Reshaping a minibinder interface on Slr1999

The binder, an 86-residue miniprotein, covers a patch of the bacterial protein Slr1999 that runs from the face of a helix, across a short loop, onto neighbouring strands. The patch mixes aromatic and aliphatic surface with several glutamates.

Target sequence: MKVKVILKILERDGWYVARIRGSHRQLKHPHKAGLVTVLGKPSDELAPGTLASILKQSSQAIRYYFMKYLVIIETTTTGFSAYSPDLPGCVATGKTKQEVEQNMSEAIAFHLEGMRLEGLTIPEPTSFSAYVTVAA

Starting binder: EKLMSESVIKKIAKALKKEFPDVSFESIVKYLRRPPKIAVRLVKNLIVRKLGDFPEGGKPTKKQREKNERRKKKVEKIVEKVLKKQ

Predicted structure:
């Protein structure tokens, strides 16, 4: 996960950058006590353990952005289609597997943001995939 | 990209409400308070979520996929048309 991704998530939750010292961004929230420190350049990968620290500092409110939803990708006559059993109405299409994966990732992010804007409860991910070997 | 003015947002929301009367005008306005490219993506998601007619398990049928792609294209055309008049 890139540092810029966690910065965008914090910003969506209402955190703003109050101070920058080198590669350290210190974020505050107008209605939440405390400080969130994010290390690294926006293009950097997030350091190990930093995500857990950010979740703790931000009072776990941003955990919805890290939920893992099962995505099912199927071939179609014009390319690929994606959906999630846990997120009815969240769909994407693409010409390649890489395109539909990227489009679905973005579709999920916008879907959850839209649900928050409407005050809706975010569905918990409950679906799993498994591949079972059958004896021949 | 720059945020759209409230006047432009309301014009777009009116046109979208006319095309998709079962979607809340207030919801459309909230989703349009973003730069235009992001706003179009958010509104497409809103329209499909509200109108998509998904069966149990969330898997769209071929007919539902085709209908929802037409809805997304209609959102694009409506937004583009309003923005060109500004």
């Amino acid at each position: 996960m890139k540092v810029k991704v966690i910065l965008k998530i914090l910003e969506r939750d209402g955190w703003y950058v109050a101070r920058i010292r080198g590669s350290h961004r210190q974020l505050k929230h107008p209605h939440k006590a405390g400080l969130v420190t994010v290390l690294g350049k926006p293009s950097d990968e997030l350091a190990p353990g930093t995500l857990a620290s950010i979740l703790k500092q931000s009072s776990q409110a941003i955990r919805y952005y890290f939920m893992k939803y099962l995505v099912i990708i199927e071939t179609t006559t014009t390319g690929f289609s994606a959906y999630s059993p846990d997120l009815p109405g969240c769909v994407a299409t693409g010409k390649t597997k890489q395109e539909v994966e990227q489009n679905m990732s973005e579709a999920i992010a916008f879907h959850l943001e839209g649900m928050r804007l409407e005050g809706l409860t975010i569905p918990e991910p409950t679906s799993f995939s498994a591949y079972v070997t059958v004896a021949a | 990209e720059k945020l759209m003015s409230e006047s432009v947002i309301k014009k777009i929301a009116k046109a979208l409400k006319k095309e998709f009367p079962d979607v809340s005008f207030e919801s459309i306005v909230k989703y349009l308070r973003r730069p235009p490219k992001i706003a179009v993506r958010l509104v497409k998601n809103l329209i499909v979520r509200k109108l998509g007619d998904f069966p149990e398990g969330g898997k769209p049928t071929k007919k539902q996929r085709e209908k929802n792609e037409r809805r997304k294209k209609k959102v694009e055309k409506i937004v583009e048309k309003v923005l060109k008049k500004q």

At the outset, binder Y31 (helix 2), R34 (a loop) and I38, R41, L42, N45, R49 and K50 (helix 3) address the target helix around F110, H111 and E118. The next binder loop places F54 against target G89 and V91, and K59 and P60 against target Y83. Each mutant is built from and compared with the best design so far, called the reference. All structures and binding effects here are computed, not measured, and may be mistaken.

Mutant 1. With K50->R, G57->N and K59->A, the binder comes out behind in the prediction. It has no reliable placement on the target, so its new contacts are unknown. In the reference, K50 forms a salt bridge with target E118, G57 grazes target Y83 and P85, and K59 pairs with target E74 while lying against Y83. Alanine cannot supply that charge pair, though any of the edits could be responsible.

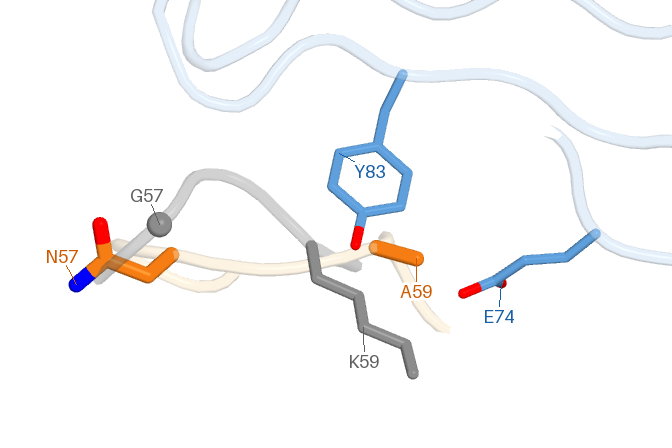
Binder edits K59->A and G57->N near target E74 and Y83, with old side chains gray, new ones orange and target residues blue. The close-ups each come from a single predicted structure, whose polar contacts are dashed; the description keeps to bonds found in a majority of the models.

Mutant 2. R41->F, R49->M and K59->T together come out behind, again without a dependable binding geometry. The original residues form salt bridges with target E106, E118 and E74, respectively. Every replacement is neutral, so a plausible cause is too little positive charge facing an acidic surface.

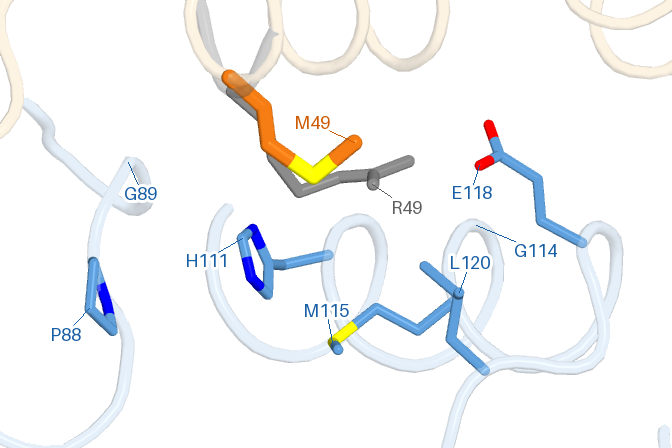
Binder R49->M, laid onto the earlier design's pose, near target H111, M115 and E118.

Mutant 3. The combination L42->S, R49->Y and E66->K falls behind in the prediction, and the model cannot settle on a complex. In the reference, L42 rests against target F110, R49 spans target H111 and E118, and E66 in helix 4 has no lasting contact. Serine offers little to an aromatic ring and tyrosine cannot form a salt bridge, which makes these the likelier liabilities.

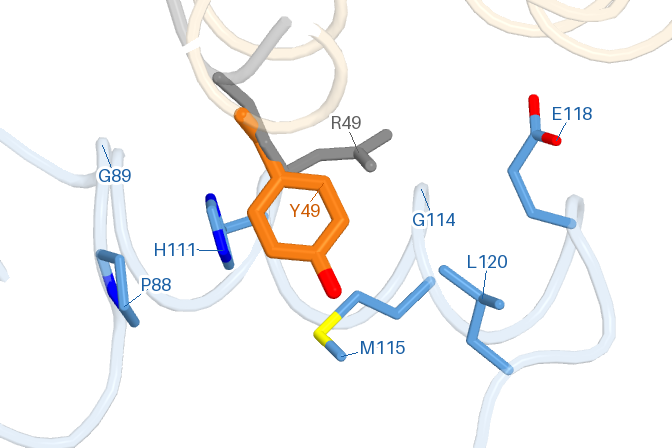
Binder R49->Y near target H111, M115 and E118.

Mutant 4. V48->F, F54->L and G57->F leave the binder behind the reference, with its position uncertain. Originally F54 covers target G89 and V91, V48 in helix 3 just reaches them, and G57 skims target Y83. Bulky new rings could crowd this region, or the loop could need glycine's flexibility, but no contacts are available to test either idea.

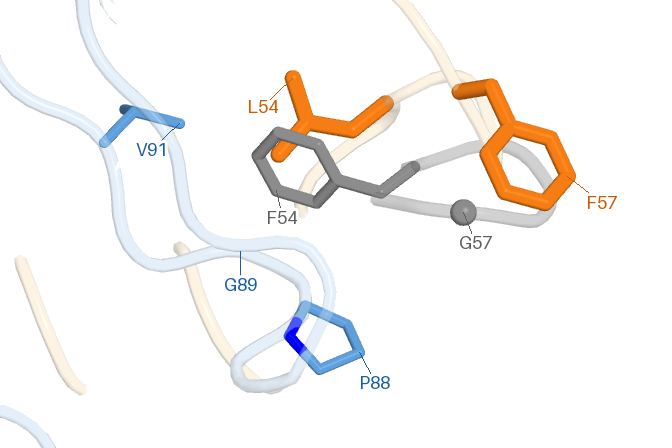
Binder F54->L and G57->F near target P88, G89 and V91.

Mutant 5. R41->G, N45->Q and K59->R come out ahead in the prediction, and this mutant becomes the reference. G41 gives up the salt bridge to target E106 and only brushes F110. The longer Q45 trades asparagine's contact and hydrogen bond with target H111 for contact with A107 and F110. R59 keeps the salt bridge to target E74 and the contact with Y83, and now lies along E74 too. Binder R65 also gains contact with target T76 and T93. Shrinking position 41 may make room for glutamine one helical turn away, but the credit belongs to the set.

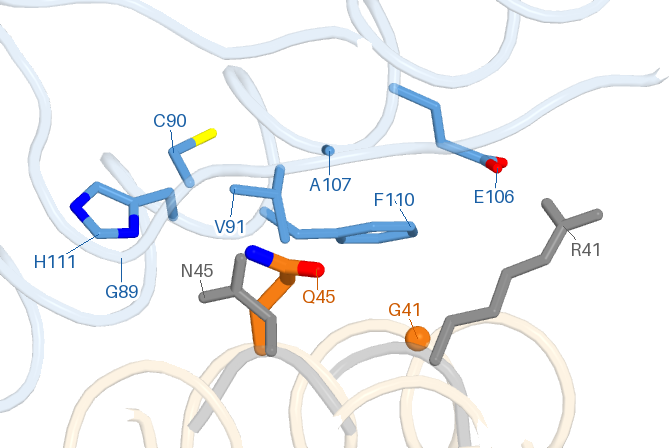
Binder N45->Q and R41->G near target E106, A107, F110 and H111.

Mutant 6. Applying Y31->R, I38->F and R59->L puts the design behind. R31 keeps tyrosine's hydrogen bond to the target G114 backbone and pairs with E118, but loses the ring's snug contact with G114, L117 and E118. F38 reaches target R12 as well as F110, while L59 spreads over target S81 to Y83 without a salt bridge to E74. Binder R49 loses its own bridge to target E118, perhaps through competition with R31. The new contacts apparently do not repay these losses.

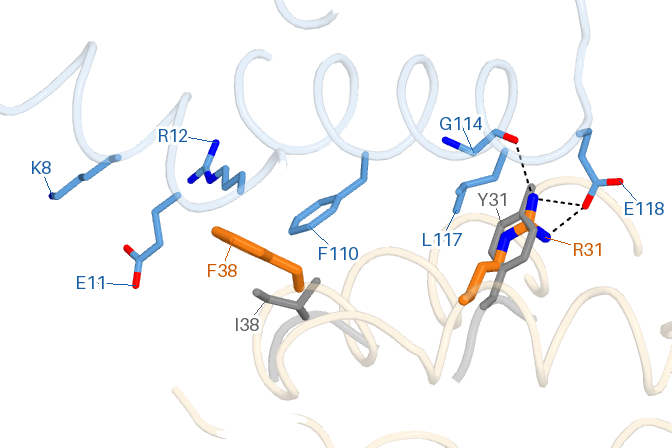
Binder Y31->R and I38->F near target R12, F110, G114, L117 and E118.

Mutant 7. R34->L with R65->N comes out about level, so the reference stays. L34 loses the salt bridge to target E113 and most of the contact with L117. In helix 4, N65 lets go of target T76, stays against T93 and hydrogen-bonds to S81, while binder Q45 gains hydrogen bonds to target H111 and the G89 backbone. Gains and losses may simply cancel.

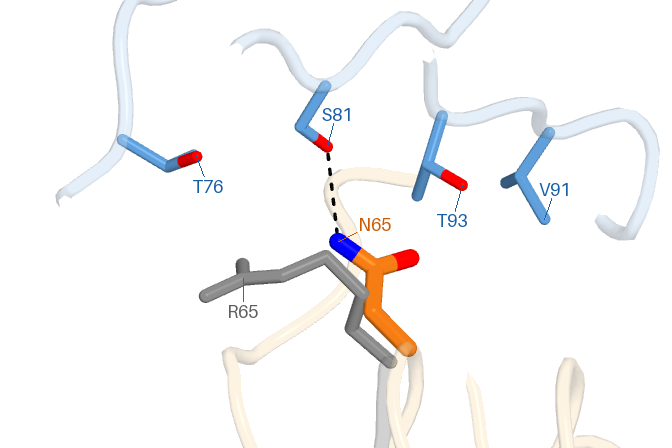
Binder R65->N near target T76, S81, V91 and T93.

Mutant 8. Y31->H alone comes out ahead in the prediction and is carried forward. Histidine still sits against target G114, L117 and E118, although tyrosine's hydrogen bonds to G114 and E118 disappear, as does binder K30's hold on target L117. In exchange, binder S27 hydrogen-bonds to target E118, Q45 meets target H111 and R49 meets target M115. This edit is isolated, so the gain is its own. A smaller ring probably lets its neighbours settle against the target helix.

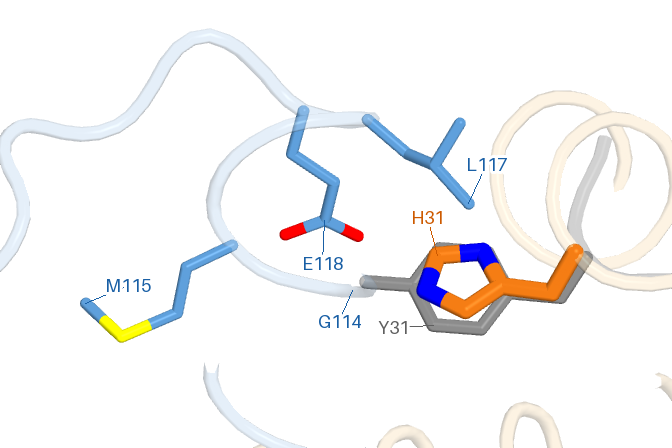
Binder Y31->H near target G114, M115, L117 and E118.

Mutant 9. The pair S27->L and R65->I moves ahead, giving a new reference. L27 in helix 2 replaces a hydrogen bond to target E118 with nonpolar contact. R65 only skims the target strands by now, whereas I65 nestles against target S81 and V91, a reasonable setting for a branched hydrophobic side chain. Binder K30, Q45 and R49 gain hydrogen bonds to the target's L117 backbone, H111 and H111 backbone, respectively, while binder P60 leaves target V91. Either edit could supply the benefit.

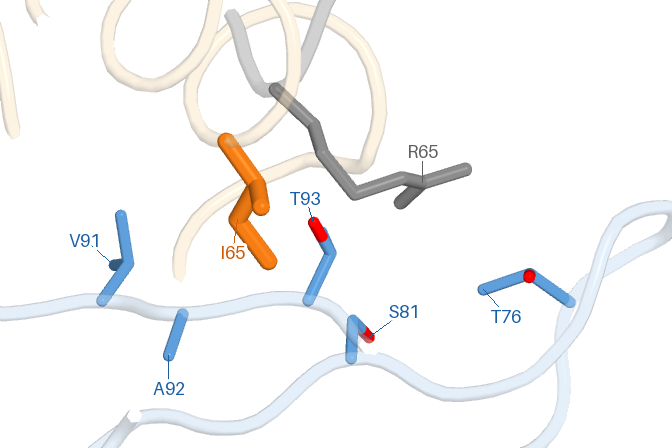
Binder R65->I near target S81, V91 and T93.

Mutant 10. For K37->E, R49->M and F54->Y, the prediction comes out behind. Position 37 hardly reaches target F110 in either form, and Y54 covers target G89 and V91 as phenylalanine does. The clearest change is at M49, which still touches target H111 but loses the hydrogen bond to its backbone, the contact with M115 and the salt bridge to E118. Methionine seems to mimic arginine's nonpolar stem without replacing its charged tip.

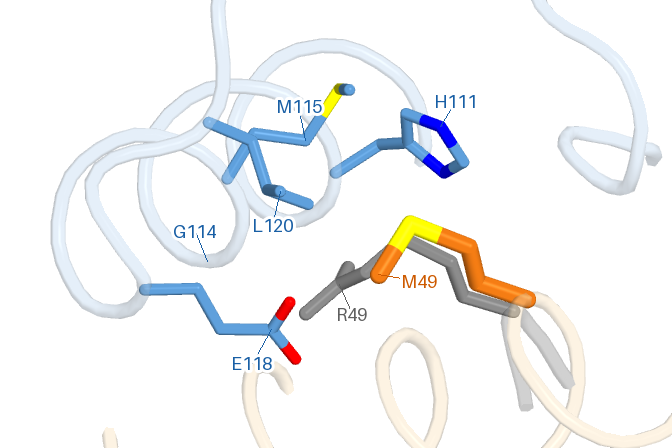
Binder R49->M near target H111, M115 and E118.

Mutant 11. K62->E comes out neither ahead nor behind and is not kept. Lysine at this helix 4 position has no persistent partner, while glutamate lies against target T76 and hydrogen-bonds to T77. A polar contact at the rim may gain little over the contacts with water that it replaces.

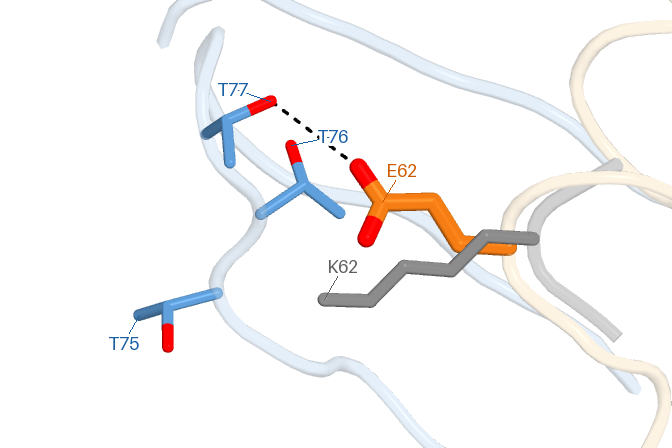
Binder K62->E near target T75, T76 and T77.

Mutant 12. N68->A and E69->Q leave the prediction about even, and the reference stands. A68 loses the hydrogen bond to the target G89 backbone and merely grazes V91. Q69 reproduces glutamate's contact with target A92 and T93, including the hydrogen bond to T93. Binder V48 moves against target G89, while R49 loses its bond to the target H111 backbone. Neither the amide at 68 nor the charge at 69 looks essential.

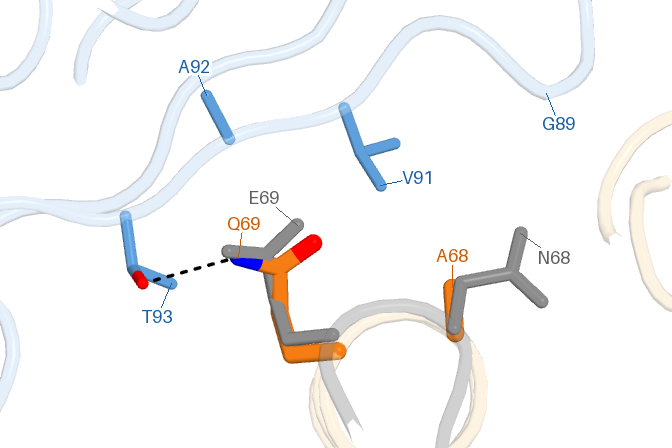
Binder E69->Q and N68->A near target G89, V91, A92 and T93.

Mutant 13. V40->I finishes level with the reference and is set aside. Neither side chain at this helix 3 position keeps contact with the target, so the extra carbon has no evident role at the interface.

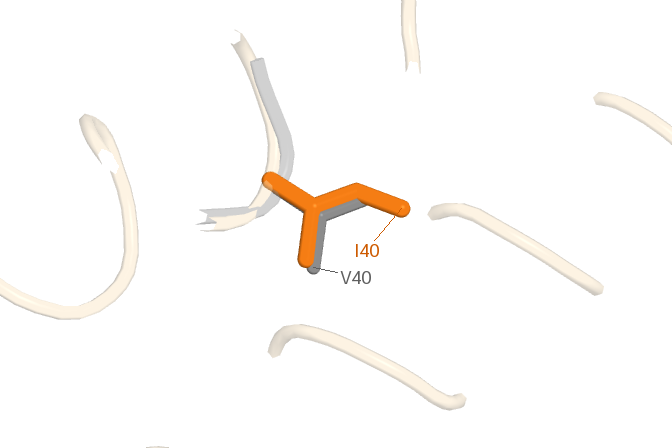
Binder V40->I, with no target residue close enough to be drawn.

Mutant 14. R49->S, P60->R and K72->R come out far behind in the prediction. S49 touches target G89 but abandons H111, M115 and E118. R60 meets target V91 in place of proline's partner, Y83, and R72 keeps lysine's hydrogen bond to the target V91 backbone. Binder Q45, I65 and N68 also lose contacts with target A107, V91 and G89, respectively. Serine's short reach is a likely cause, although replacing a rigid loop proline may contribute.

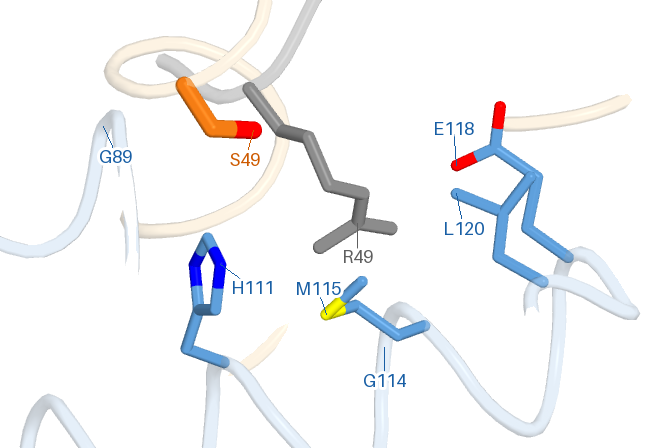
Binder R49->S near target G89, H111, M115 and E118.

Mutant 15. With R33->Q, the prediction is essentially unchanged, and so is the reference. This loop position has no regular target partner as arginine or glutamine, suggesting that positive charge matters little here.

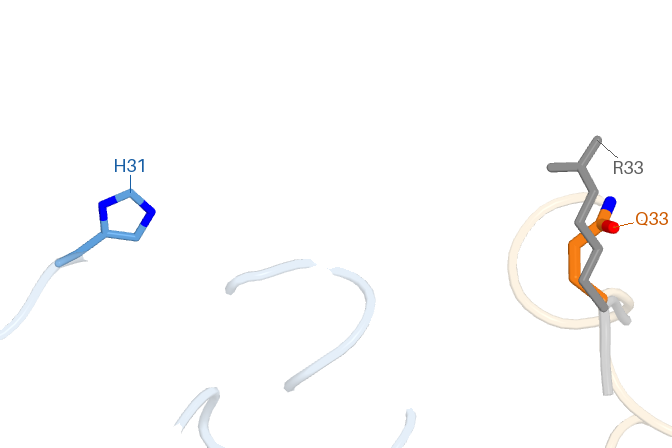
Binder R33->Q near the target's own H31.

Mutant 16. H31->L, G41->W and K50->H put the binder far behind. L31 keeps target L117 but loses E118, and H50, probably mostly uncharged, gives up the salt bridge to E118. W41 lies against target A107 and F110, while binder Q45 loses A107, as though displaced by the large ring. Binder R49 and N68 also lose their hydrogen bonds to the target backbone. Both crowding and a weaker modelled grip on E118 could be at work.

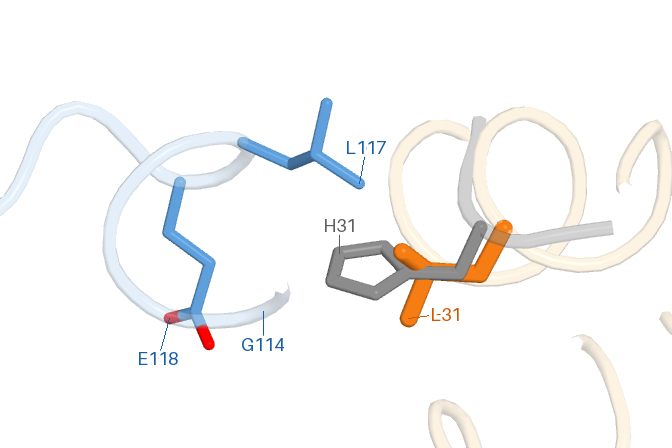
Binder H31->L near target G114, L117 and E118.

Mutant 17. R34->G plus L42->I comes out behind in the prediction. G34 forfeits the salt bridge to target E113, while I42 touches target F110 and E113 just as leucine does. Binder R49 and N68 lose their hydrogen bonds to the target backbone. The missing bridge is not a full explanation, since mutant 7 loses it too and stays level. Glycine's flexibility or isoleucine's different branching may also matter.

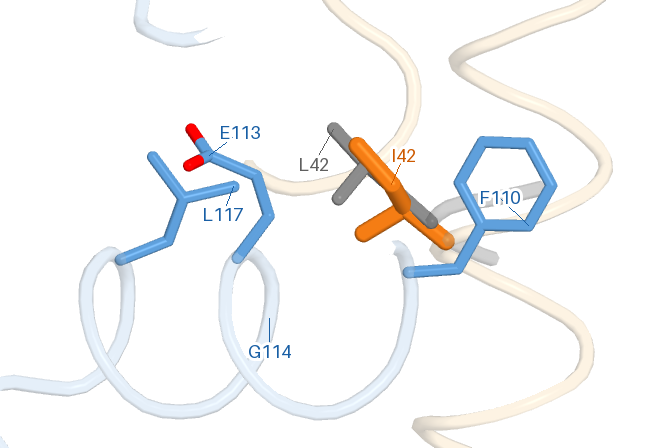
Binder L42->I near target F110, E113, G114 and L117.

Mutant 18. Q45->N, V48->A and P60->R trail the reference. N45 retains target F110 but loses A107 and H111, including the hydrogen bond. A48 skims target G89 as valine does, and R60 stays against target Y83. Binder I38 and R59 lose contact with target F110 and Y83, respectively, despite gains along binder helix 4. Together with mutant 5, this suggests that glutamine's extra length is useful, though neither isolates it.

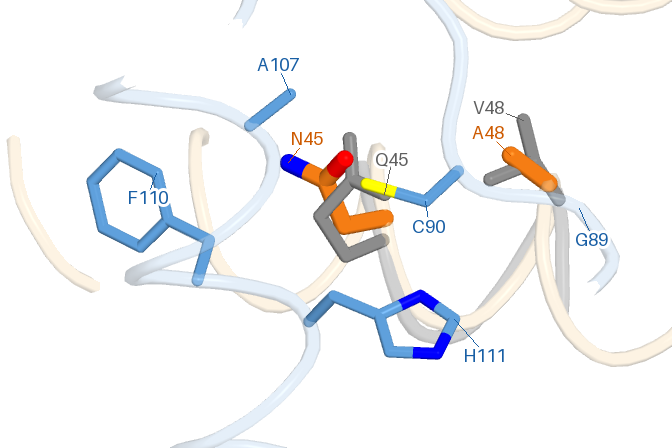
Binder Q45->N and V48->A near target G89, A107, F110 and H111.

Mutant 19. The set R49->I, K50->V and E69->I comes out far behind in the prediction, with no trustworthy docked arrangement. In the reference, R49 and K50 both pair with target E118, and E69 hydrogen-bonds to target T93. The hydrophobic replacements can do none of this, and their branching near the backbone is also less favorable in helices.

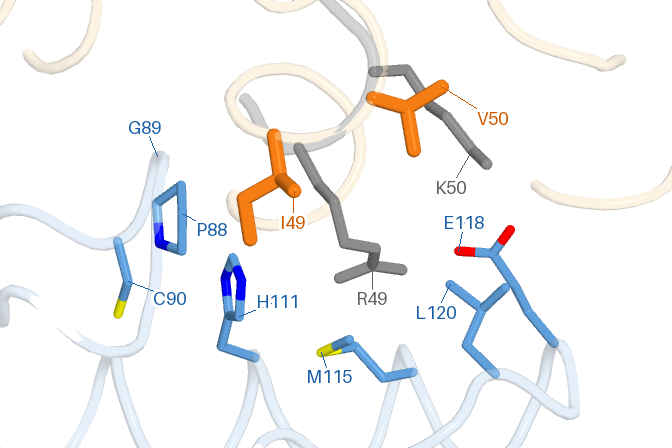
Binder R49->I and K50->V, laid onto the earlier design's pose, near target H111, M115 and E118.

The best design overall is mutant 9, which carries S27->L, Y31->H, R41->G, N45->Q, K59->R and R65->I. It comes out far ahead of the start in the prediction, and its interface is modelled with confidence.

Final binder: EKLMSESVIKKIAKALKKEFPDVSFELIVKHLRRPPKIAVGLVKQLIVRKLGDFPEGGRPTKKQIEKNERRKKKVEKIVEKVLKKQ

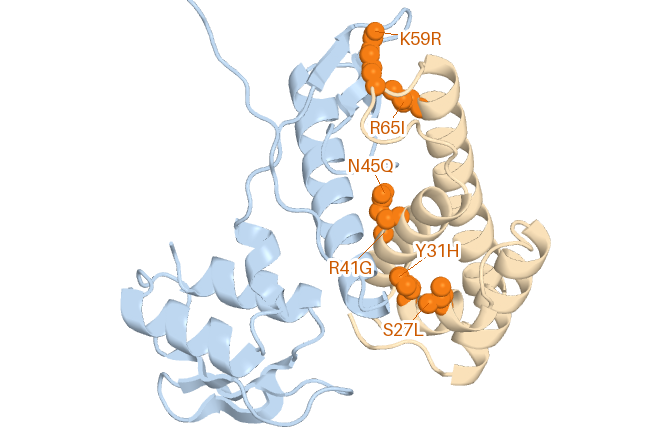
The final complex, with the target pale blue, the binder pale orange and the side chains that differ from the start as orange spheres.

The predictions favor a binder that surrounds target E118 with positive charge from R49 and K50 and close contact from L27 and H31. Every mutant replacing R49 falls behind, although always with other edits, which points to a long, positive side chain able to span target H111, M115 and E118. At binder position 31, histidine is favored over tyrosine, the only gain traced to a single edit. Around target F110, the favored arrangement is hydrophobic I38 and L42, little bulk at 41, and a glutamine at 45 that also reaches target A107 and H111.

Across the target's loop and strands, the favored design keeps an aromatic ring at binder position 54 over G89 and V91, a positive side chain at 59 for E74, proline at 60 against Y83, and isoleucine at 65 against S81 and V91. Binder positions 33, 40, 62 and 68 look tolerant of the substitutions tried, and 69 accepts glutamine, which preserves the hydrogen bond to target T93. The changes to avoid, as far as these mostly combined edits can show, are removing the positive charges that face target E118 and E74, putting a large ring at binder position 41, and shortening the side chain at 45.